Nanobody variants against bacterial phosphopantetheine adenylyltransferase

The nanobody covers a surface of bacterial phosphopantetheine adenylyltransferase built from strands, flanking helices and connecting loops, where hydrophobic side chains lie among charged ones. All structures and outcomes here are computed by a structure prediction model, and real binding may differ.

Target: MKRAVYAGSFDPVTNGHLWMIREAVELFDELVVAVGVNPDKHCTFTVEERIEMLNAVTQGFNKLKVDVFSNQFLVNYAQSVDANYIVRGIRTASDYEYERTMRYINTDLHPDITTIFLLPPREYAEVSSTMVKGLVGPRGWETVIRQYVPDPVYRKLMAMYTLAGS

Starting nanobody: QVQLVESGGGSAQPGGSLRLSCAVSGSNIRTIYAGWFRQAPGKQRELVARILPVVGTTNYADSVKGRFTISRDNGWNTVYLQSNSLKPEDSAVYYCNVKGFYIRSFEEFDYWGQGTQVTVSS

Computed backbone of the complex, before any changes:
Amino acid sequence: MKRAVYAGSFDPVTNGHLWMIREAVELFDELVVAVGVNPDKHCTFTVEERIEMLNAVTQGFNKLKVDVFSNQFLVNYAQSVDANYIVRGIRTASDYEYERTMRYINTDLHPDITTIFLLPPREYAEVSSTMVKGLVGPRGWETVIRQYVPDPVYRKLMAMYTLAGS
Amino acid sequence: QVQLVESGGGSAQPGGSLRLSCAVSGSNIRTIYAGWFRQAPGKQRELVARILPVVGTTNYADSVKGRFTISRDNGWNTVYLQSNSLKPEDSAVYYCNVKGFYIRSFEEFDYWGQGTQVTVSS
């Protein structure tokens, strides 16, 4: 039985994250999608909002749980939920350098936990929470962001920025 | 399996205080969703307060904000609702609720307490 953790800030969850989730659900028997909380970082959405959006976009997946962790190494968290695998996405060379360094630290802490790297297809390689947030505002942004976020996230963004007025 | 034992209900005068407790066994209170709901006769059960796993962020119904405080004690594995400045409209059966999943089986749980009555004199 193979259980994996896919961790991130998910601020908000994007189609890039959703692709990773769909692939991980196919590769492993069980998946924990873990929201990492860093109290020292500013986030656009509260932890509650990020969990709500994740739950909405992962409805209907069997053997997937959304969880939260803070103030610990990811590999320690993975051990705490009986996961022997960590899944990470790599989109750029700088992603690789960071993830390679973290892989070595994780092996030192828990050598039985394996990190699996996935390369998203080209259409998701540029999709990130930061890119999505940066697209909000200019005239016509509503049409542009539809292709980068799942429908529950799109509706949240529309409610947040359209109902706040002009 | 997860079990809940609620306590601390009873009668109070307007402006008084009660502390509700929900002792949890079979799971770690730090790693699960925990909360208090209430139901007055003839009404639907409504959220009163909840506390998020790990970070412990709290959320309150508007009707109790500033008067009620939810907290947890990881050592006693217990969730508390400190209910201050009680009003007659706070009279209801209060239910503890916990949600999470069992790590070994990967199965979800969603358990409710038996309910404890809070009665505030009119």
């Amino acid at each position: 039985m193979k259980r994996a953790v896919y961790a991130g800030s998910f601020d908000p969850v994007t189609n890039g994250h959703l692709w990773m989730i769909r692939e991980a659900v196919e590769l492993f028997d069980e998946l924990v999608v873990a929201v990492g909380v860093n109290p020292d970082k500013h986030c656009t959405f509260t932890v509650e909002e990020r969990i709500e959006m994740l739950n909405a976009v992962t409805q209907g997946f069997n053997k997937l749980k959304v969880d939260v962790f803070s103030n610990q190494f990811l590999v320690n968290y993975a051990q705490s939920v009986d996961a022997n695998y960590i899944v990470r996405g790599i989109r750029t060379a700088s992603d690789y350098e960071y993830e390679r360094t973290m892989r070595y630290i994780n092996t030192d802490l828990h050598p039985d936990i394996t990190t699996i790297f996935l390369l998203p297809p080209r259409e998701y390689a540029e999709v990130s929470s930061t890119m999505v947030k940066g697209l909000v505002g200019p005239r016509g942004w509503e049409t542009v962001i539809r292709q980068y976020v799942p429908d529950p996230v799109y509706r949240k963004l529309m409610a947040m920025y359209t109902l706040a007025g002009s | 399996q997860v079990q809940l034992v609620e306590s601390g209900g009873g009668s109070a005068q307007p402006g008084g205080s009660l502390r509700l407790s929900c002792a949890v066994s079979g799971s770690n209170i730090r790693t699960i969703y925990a909360g208090w709901f209430r139901q007055a006769p003839g009404k639907q059960r409504e959220l009163v307060a909840r506390i998020l796993p790990v970070v412990g962020t709290t959320n309150y119904a508007d009707s109790v904000k500033g008067r009620f405080t939810i907290s947890r004690d990881n050592g006693w594995n217990t969730v508390y609702l400190q209910s201050n400045s009680l009003k007659p409209e706070d009279s209801a059966v209060y239910y503890c609720n916990v949600k999470g999943f069992y790590i070994r089986s990967f199965e979800e749980f969603d358990y409710w307490g038996q309910g404890t009555q809070v009665t505030v004199s009119s």

Numbering is sequential along each chain and follows no antibody scheme. At the start, the binder's CDR2 meets target Val37, Glu48 and Val68 through Ser70, while CDR3 lies around target Arg3, Val32, Lys65 and Asp82. Each variant is made from the best design so far, the working design, and compared with it.

1. E108P replaces a CDR3 glutamate that lies against target Lys65 and forms a salt bridge with it. Predicted binding is weaker. The model cannot place the variant reliably, so its contacts are unknown, but proline removes the negative charge and restricts the backbone, and either could matter.

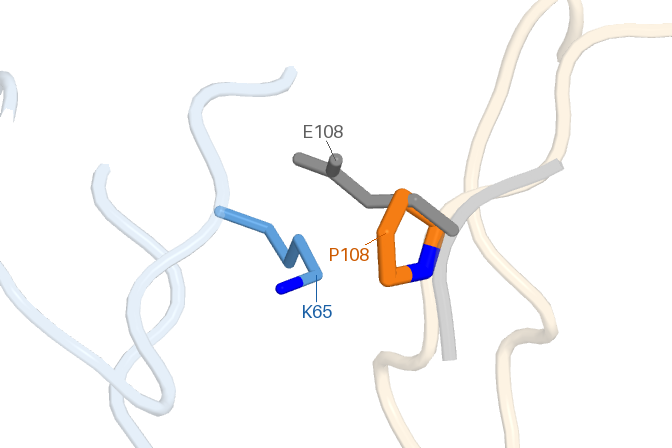
E108P overlaid on the working design's pose near target Lys65, with the old side chain gray, the new one orange and the target residue blue. Here and below, any dashes link polar atoms that lie close in one sampled model; the text counts only contacts that most of the models share.

2. R104P changes a CDR3 arginine that only grazes target Arg3 and Asp82. Computed binding goes down, and the binder's placement becomes uncertain. With so little direct contact to lose, the likelier cause is that proline disturbs the shape of the loop.

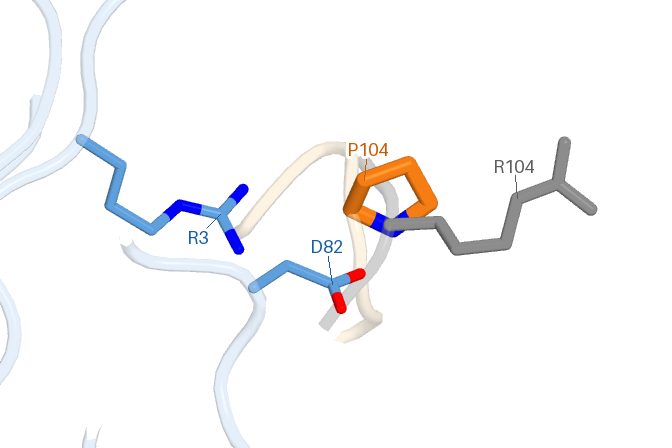
R104P overlaid on the working design's pose, beside target Arg3 and Asp82.

3. I103S alters a CDR3 isoleucine that rests against target Val81 and Asp82 and makes a backbone hydrogen bond to target Arg3. The result is weaker predicted binding, without a dependable structure. Serine could still make the backbone bond, so the loss of hydrophobic bulk beside Val81 is a plausible cause.

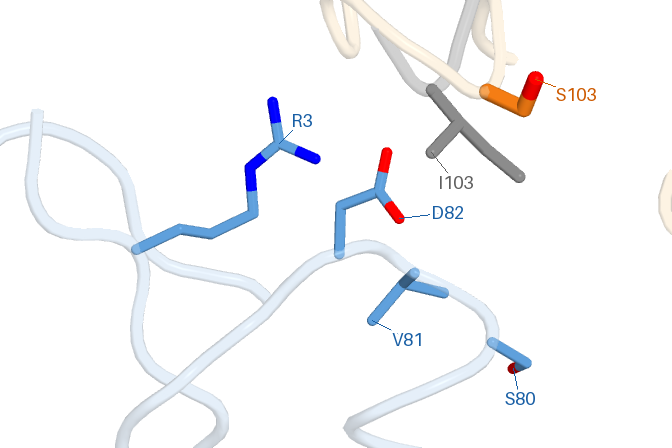
I103S overlaid on the working design's pose, with target Arg3, Ser80, Val81 and Asp82.

4. F106A removes a CDR3 ring that touches target Arg3, Glu30, Val32, Lys63, Leu64 and Lys65. Computed binding falls, and no reliable arrangement emerges. Long charged side chains have hydrocarbon stems that can cradle a ring, and a methyl group probably leaves that space unfilled.

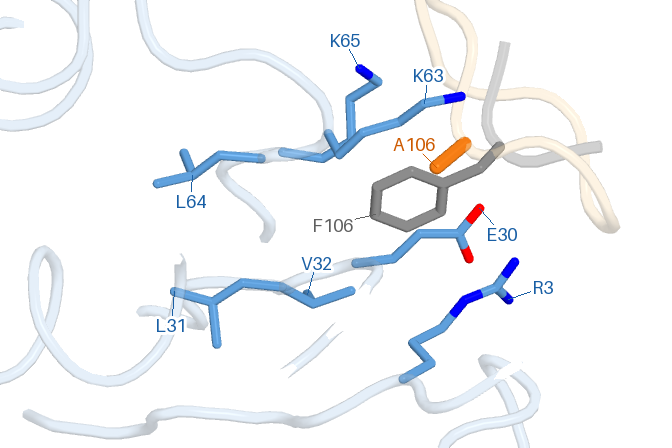
F106A overlaid on the working design's pose, among target Arg3, Glu30 through Val32 and Lys63 through Lys65.

5. I103V trims one carbon from the CDR3 isoleucine beside target Val81 and Asp82. Predicted binding weakens, and the complex is poorly defined. Valine keeps the branching and the hydrophobic character, which suggests that reach matters here, at least in this design.

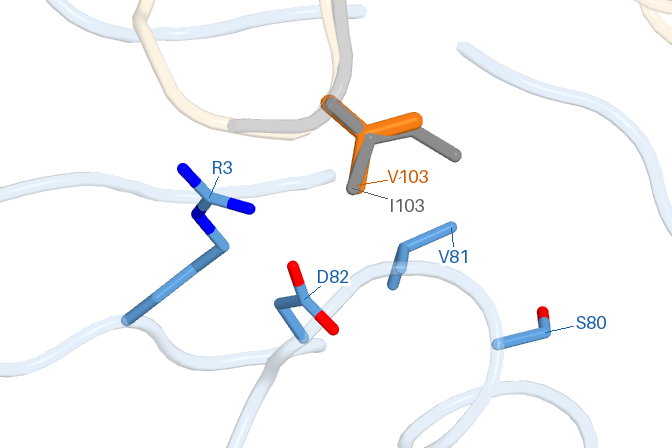
I103V overlaid on the working design's pose, near target Arg3, Val81 and Asp82.

6. L52I+F101A+F106L changes the CDR2 leucine against target Glu48, the CDR3 phenylalanine against target Lys65, and the CDR3 ring beside target Arg3 and Val32. Together they lower computed binding. The new contacts cannot be trusted, and although losing both rings probably thins the packing, no single change can be blamed.

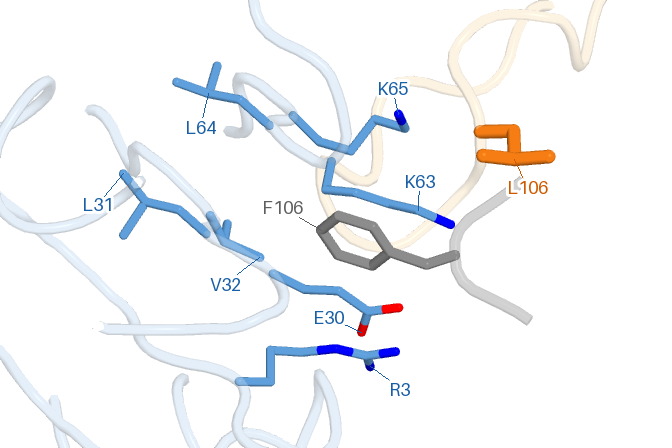
F106L overlaid on the working design's pose, with target Arg3, Glu30, Val32 and Lys65.

7. Y33Q+F106Y+E108P replaces a CDR1 tyrosine that brushes target Ile51, adds a hydroxyl to the ring beside target Val32, and removes the glutamate paired with target Lys65. This variant has weaker predicted binding and an uncertain position on the target. E108P is unfavorable alone and could account for that, so little is learned about the other changes.

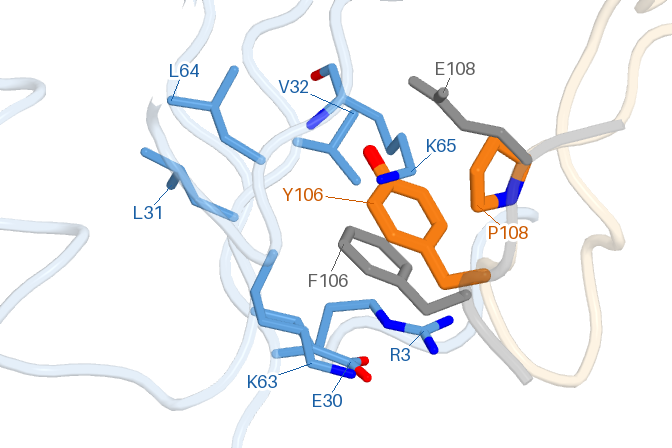
F106Y+E108P overlaid on the working design's pose, with target Arg3, Glu30, Val32 and Lys65.

8. L52H+P53I+R104Y changes the CDR2 leucine against target Glu48, the neighboring proline that skims target Val68, and the CDR3 arginine at the edge of target Arg3 and Asp82. Computed binding drops. No trustworthy complex is available to explain why, and a possible reshaping of CDR2 cannot be separated from the loss of charge in CDR3.

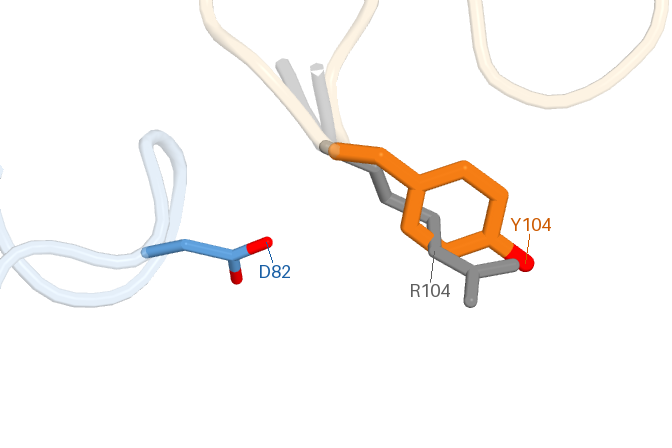
R104Y overlaid on the working design's pose, beside target Asp82.

9. F106I substitutes a branched aliphatic side chain for the CDR3 ring nestled among target Arg3, Val32 and Lys65. Predicted binding is weaker, and the starting sequence remains the working design. The variant's placement is unreliable, but the result suggests that hydrophobicity alone is insufficient and that the ring's size or flatness counts.

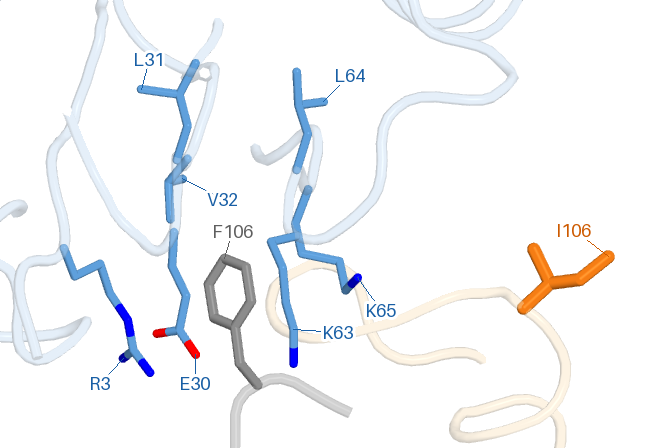
F106I overlaid on the working design's pose, among target Arg3, Glu30, Val32 and Lys65.

10. R104K exchanges one positive side chain for another where CDR3 lightly touches target Arg3 and Asp82. Computed binding goes up, and this becomes the working design. Lysine makes the same marginal contacts as arginine, so the contacts do not explain the gain.

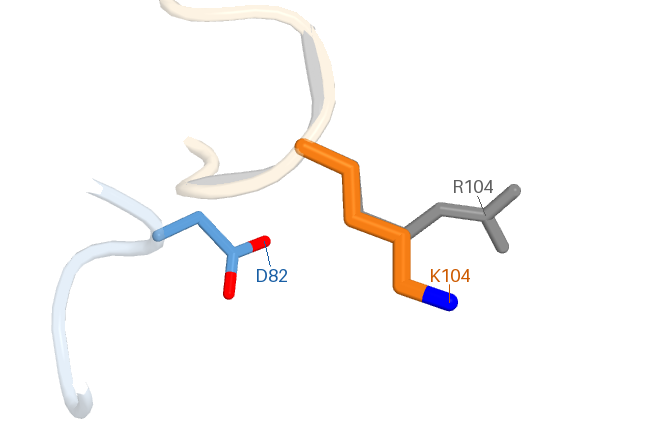
R104K beside target Asp82.

11. F101W enlarges a CDR3 ring that, in the working design, lies against target Lys65 and Asp67. Predicted binding is much stronger, and the change is carried forward. Tryptophan stays against Lys65 and reaches target Val32 and Val81. Elsewhere, binder Pro53 settles against target Val68, and binder Phe106 gains a backbone hydrogen bond to Lys65. The larger indole probably spans hydrophobic surface between strand and helix that phenylalanine cannot cover, seating the loop more firmly.

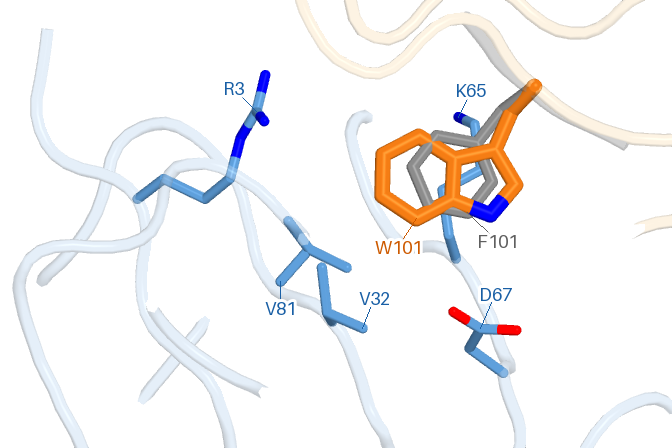
F101W with target Arg3, Val32, Lys65, Asp67 and Val81.

12. T31P+V54A+I103R changes a CDR1 threonine with no consistent target contact, the CDR2 valine against target Val68, Phe69 and Ser70, and the CDR3 isoleucine against target Val81 and Asp82. Computed binding rises, and all three changes enter the working design. Binder Pro31 still has no regular partner, while Ala54 touches Val68 and makes a backbone hydrogen bond to Ser70. Binder Arg103 keeps the Val81 contact and the backbone bond to target Arg3, adding a salt bridge with Asp82 and a hydrogen bond to the backbone of target Ser80. The binder's unchanged Arg30 now pairs with target Asp67, bonds to the Val68 backbone and touches Val81, while binder Pro53 loses its Val68 contact. The richer polar network may explain the gain, but no one change can take the credit.

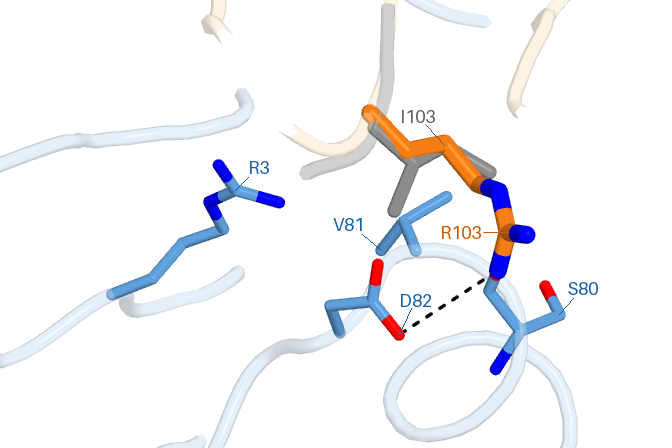
I103R with target Arg3, Ser80, Val81 and Asp82.

13. K104R restores the original CDR3 arginine in place of a lysine that now forms a salt bridge with target Asp82. Predicted binding is about the same, so lysine stays. Arginine loses the bridge and only brushes target Arg3. That bridge may be dispensable because binder Arg103 already pairs with Asp82, and the earlier preference for lysine seems to depend on context.

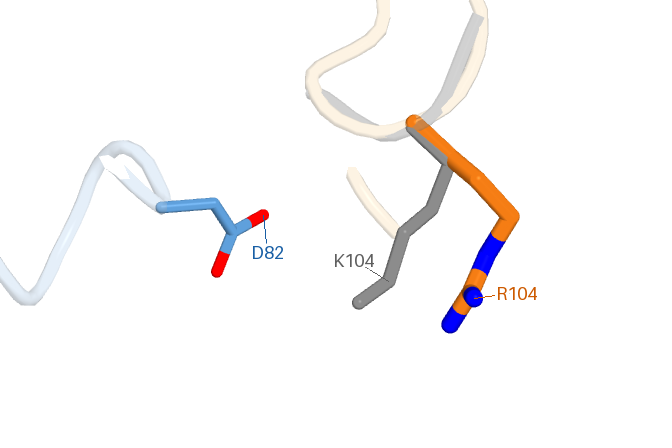
K104R beside target Asp82.

14. R103T shortens the CDR3 residue that engages target Arg3, Ser80, Val81 and Asp82. Computed binding hardly moves, and arginine is retained. Threonine keeps the backbone bond to Arg3 and the Val81 contact, loses the bond to Ser80, and replaces the Asp82 salt bridge with a hydrogen bond. Serine and valine were unfavorable earlier, so either threonine's combination of methyl and hydroxyl suits this spot, or the remodeled interface is more tolerant.

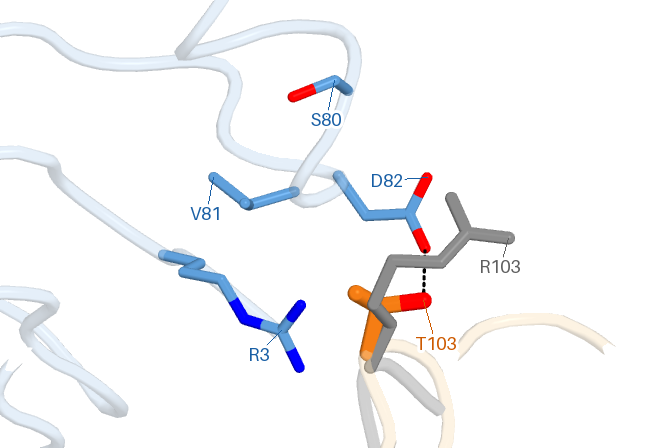
R103T with target Arg3, Ser80, Val81 and Asp82.

15. N59T replaces a CDR2 asparagine that hydrogen bonds to target Glu48. There is no clear difference in predicted binding, and the working design keeps asparagine. Threonine also bonds to Glu48, which probably makes it an adequate substitute, although binder Tyr33 loses its contact with that glutamate.

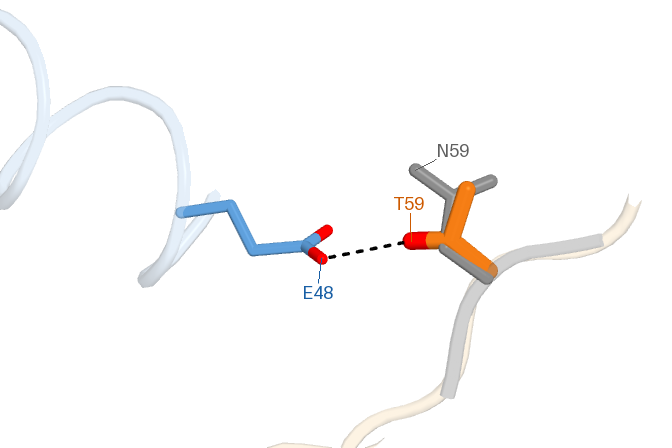
N59T beside target Glu48.

The best design overall is variant 12, which carries T31P+V54A+F101W+I103R+R104K. Its predicted binding is much stronger than that of the starting nanobody, and its interface is modeled with confidence.

Final nanobody: QVQLVESGGGSAQPGGSLRLSCAVSGSNIRPIYAGWFRQAPGKQRELVARILPAVGTTNYADSVKGRFTISRDNGWNTVYLQSNSLKPEDSAVYYCNVKGWYRKSFEEFDYWGQGTQVTVSS

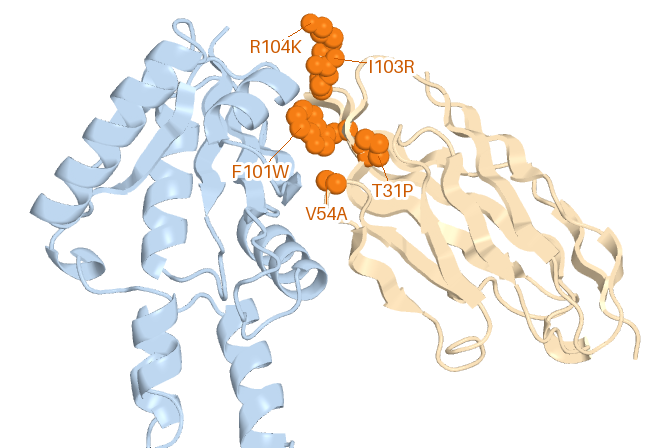
The final complex, with the target pale blue, the binder pale orange and the side chains that differ from the start as orange spheres.

On this target, the predictions favor large aromatic side chains in CDR3. Tryptophan at binder position 101, the clearest single gain, links target Val32 and Lys65 to Val81, while phenylalanine at 106 fills the space among target Arg3, Val32 and Lys65. Position 103 does well with a side chain that touches Val81 and offers target Asp82 a polar partner, as both arginine and threonine do. Lysine and arginine serve about equally at 104 in the final setting.

Around this core, the favored model answers the target's acids with binder Arg30 at Asp67, and with binder Arg50 and a hydrogen bond donor at 59 at Glu48. The binder's nonpolar Leu52, Ala54 and Val55 cover target Val47, Val68, Val37 and Phe69, though their separate contributions are untested. Judging from changes to the starting design, the predictions disfavor proline at 104 or 108, serine or valine at 103, and replacing the ring at 106 with a smaller aliphatic side chain.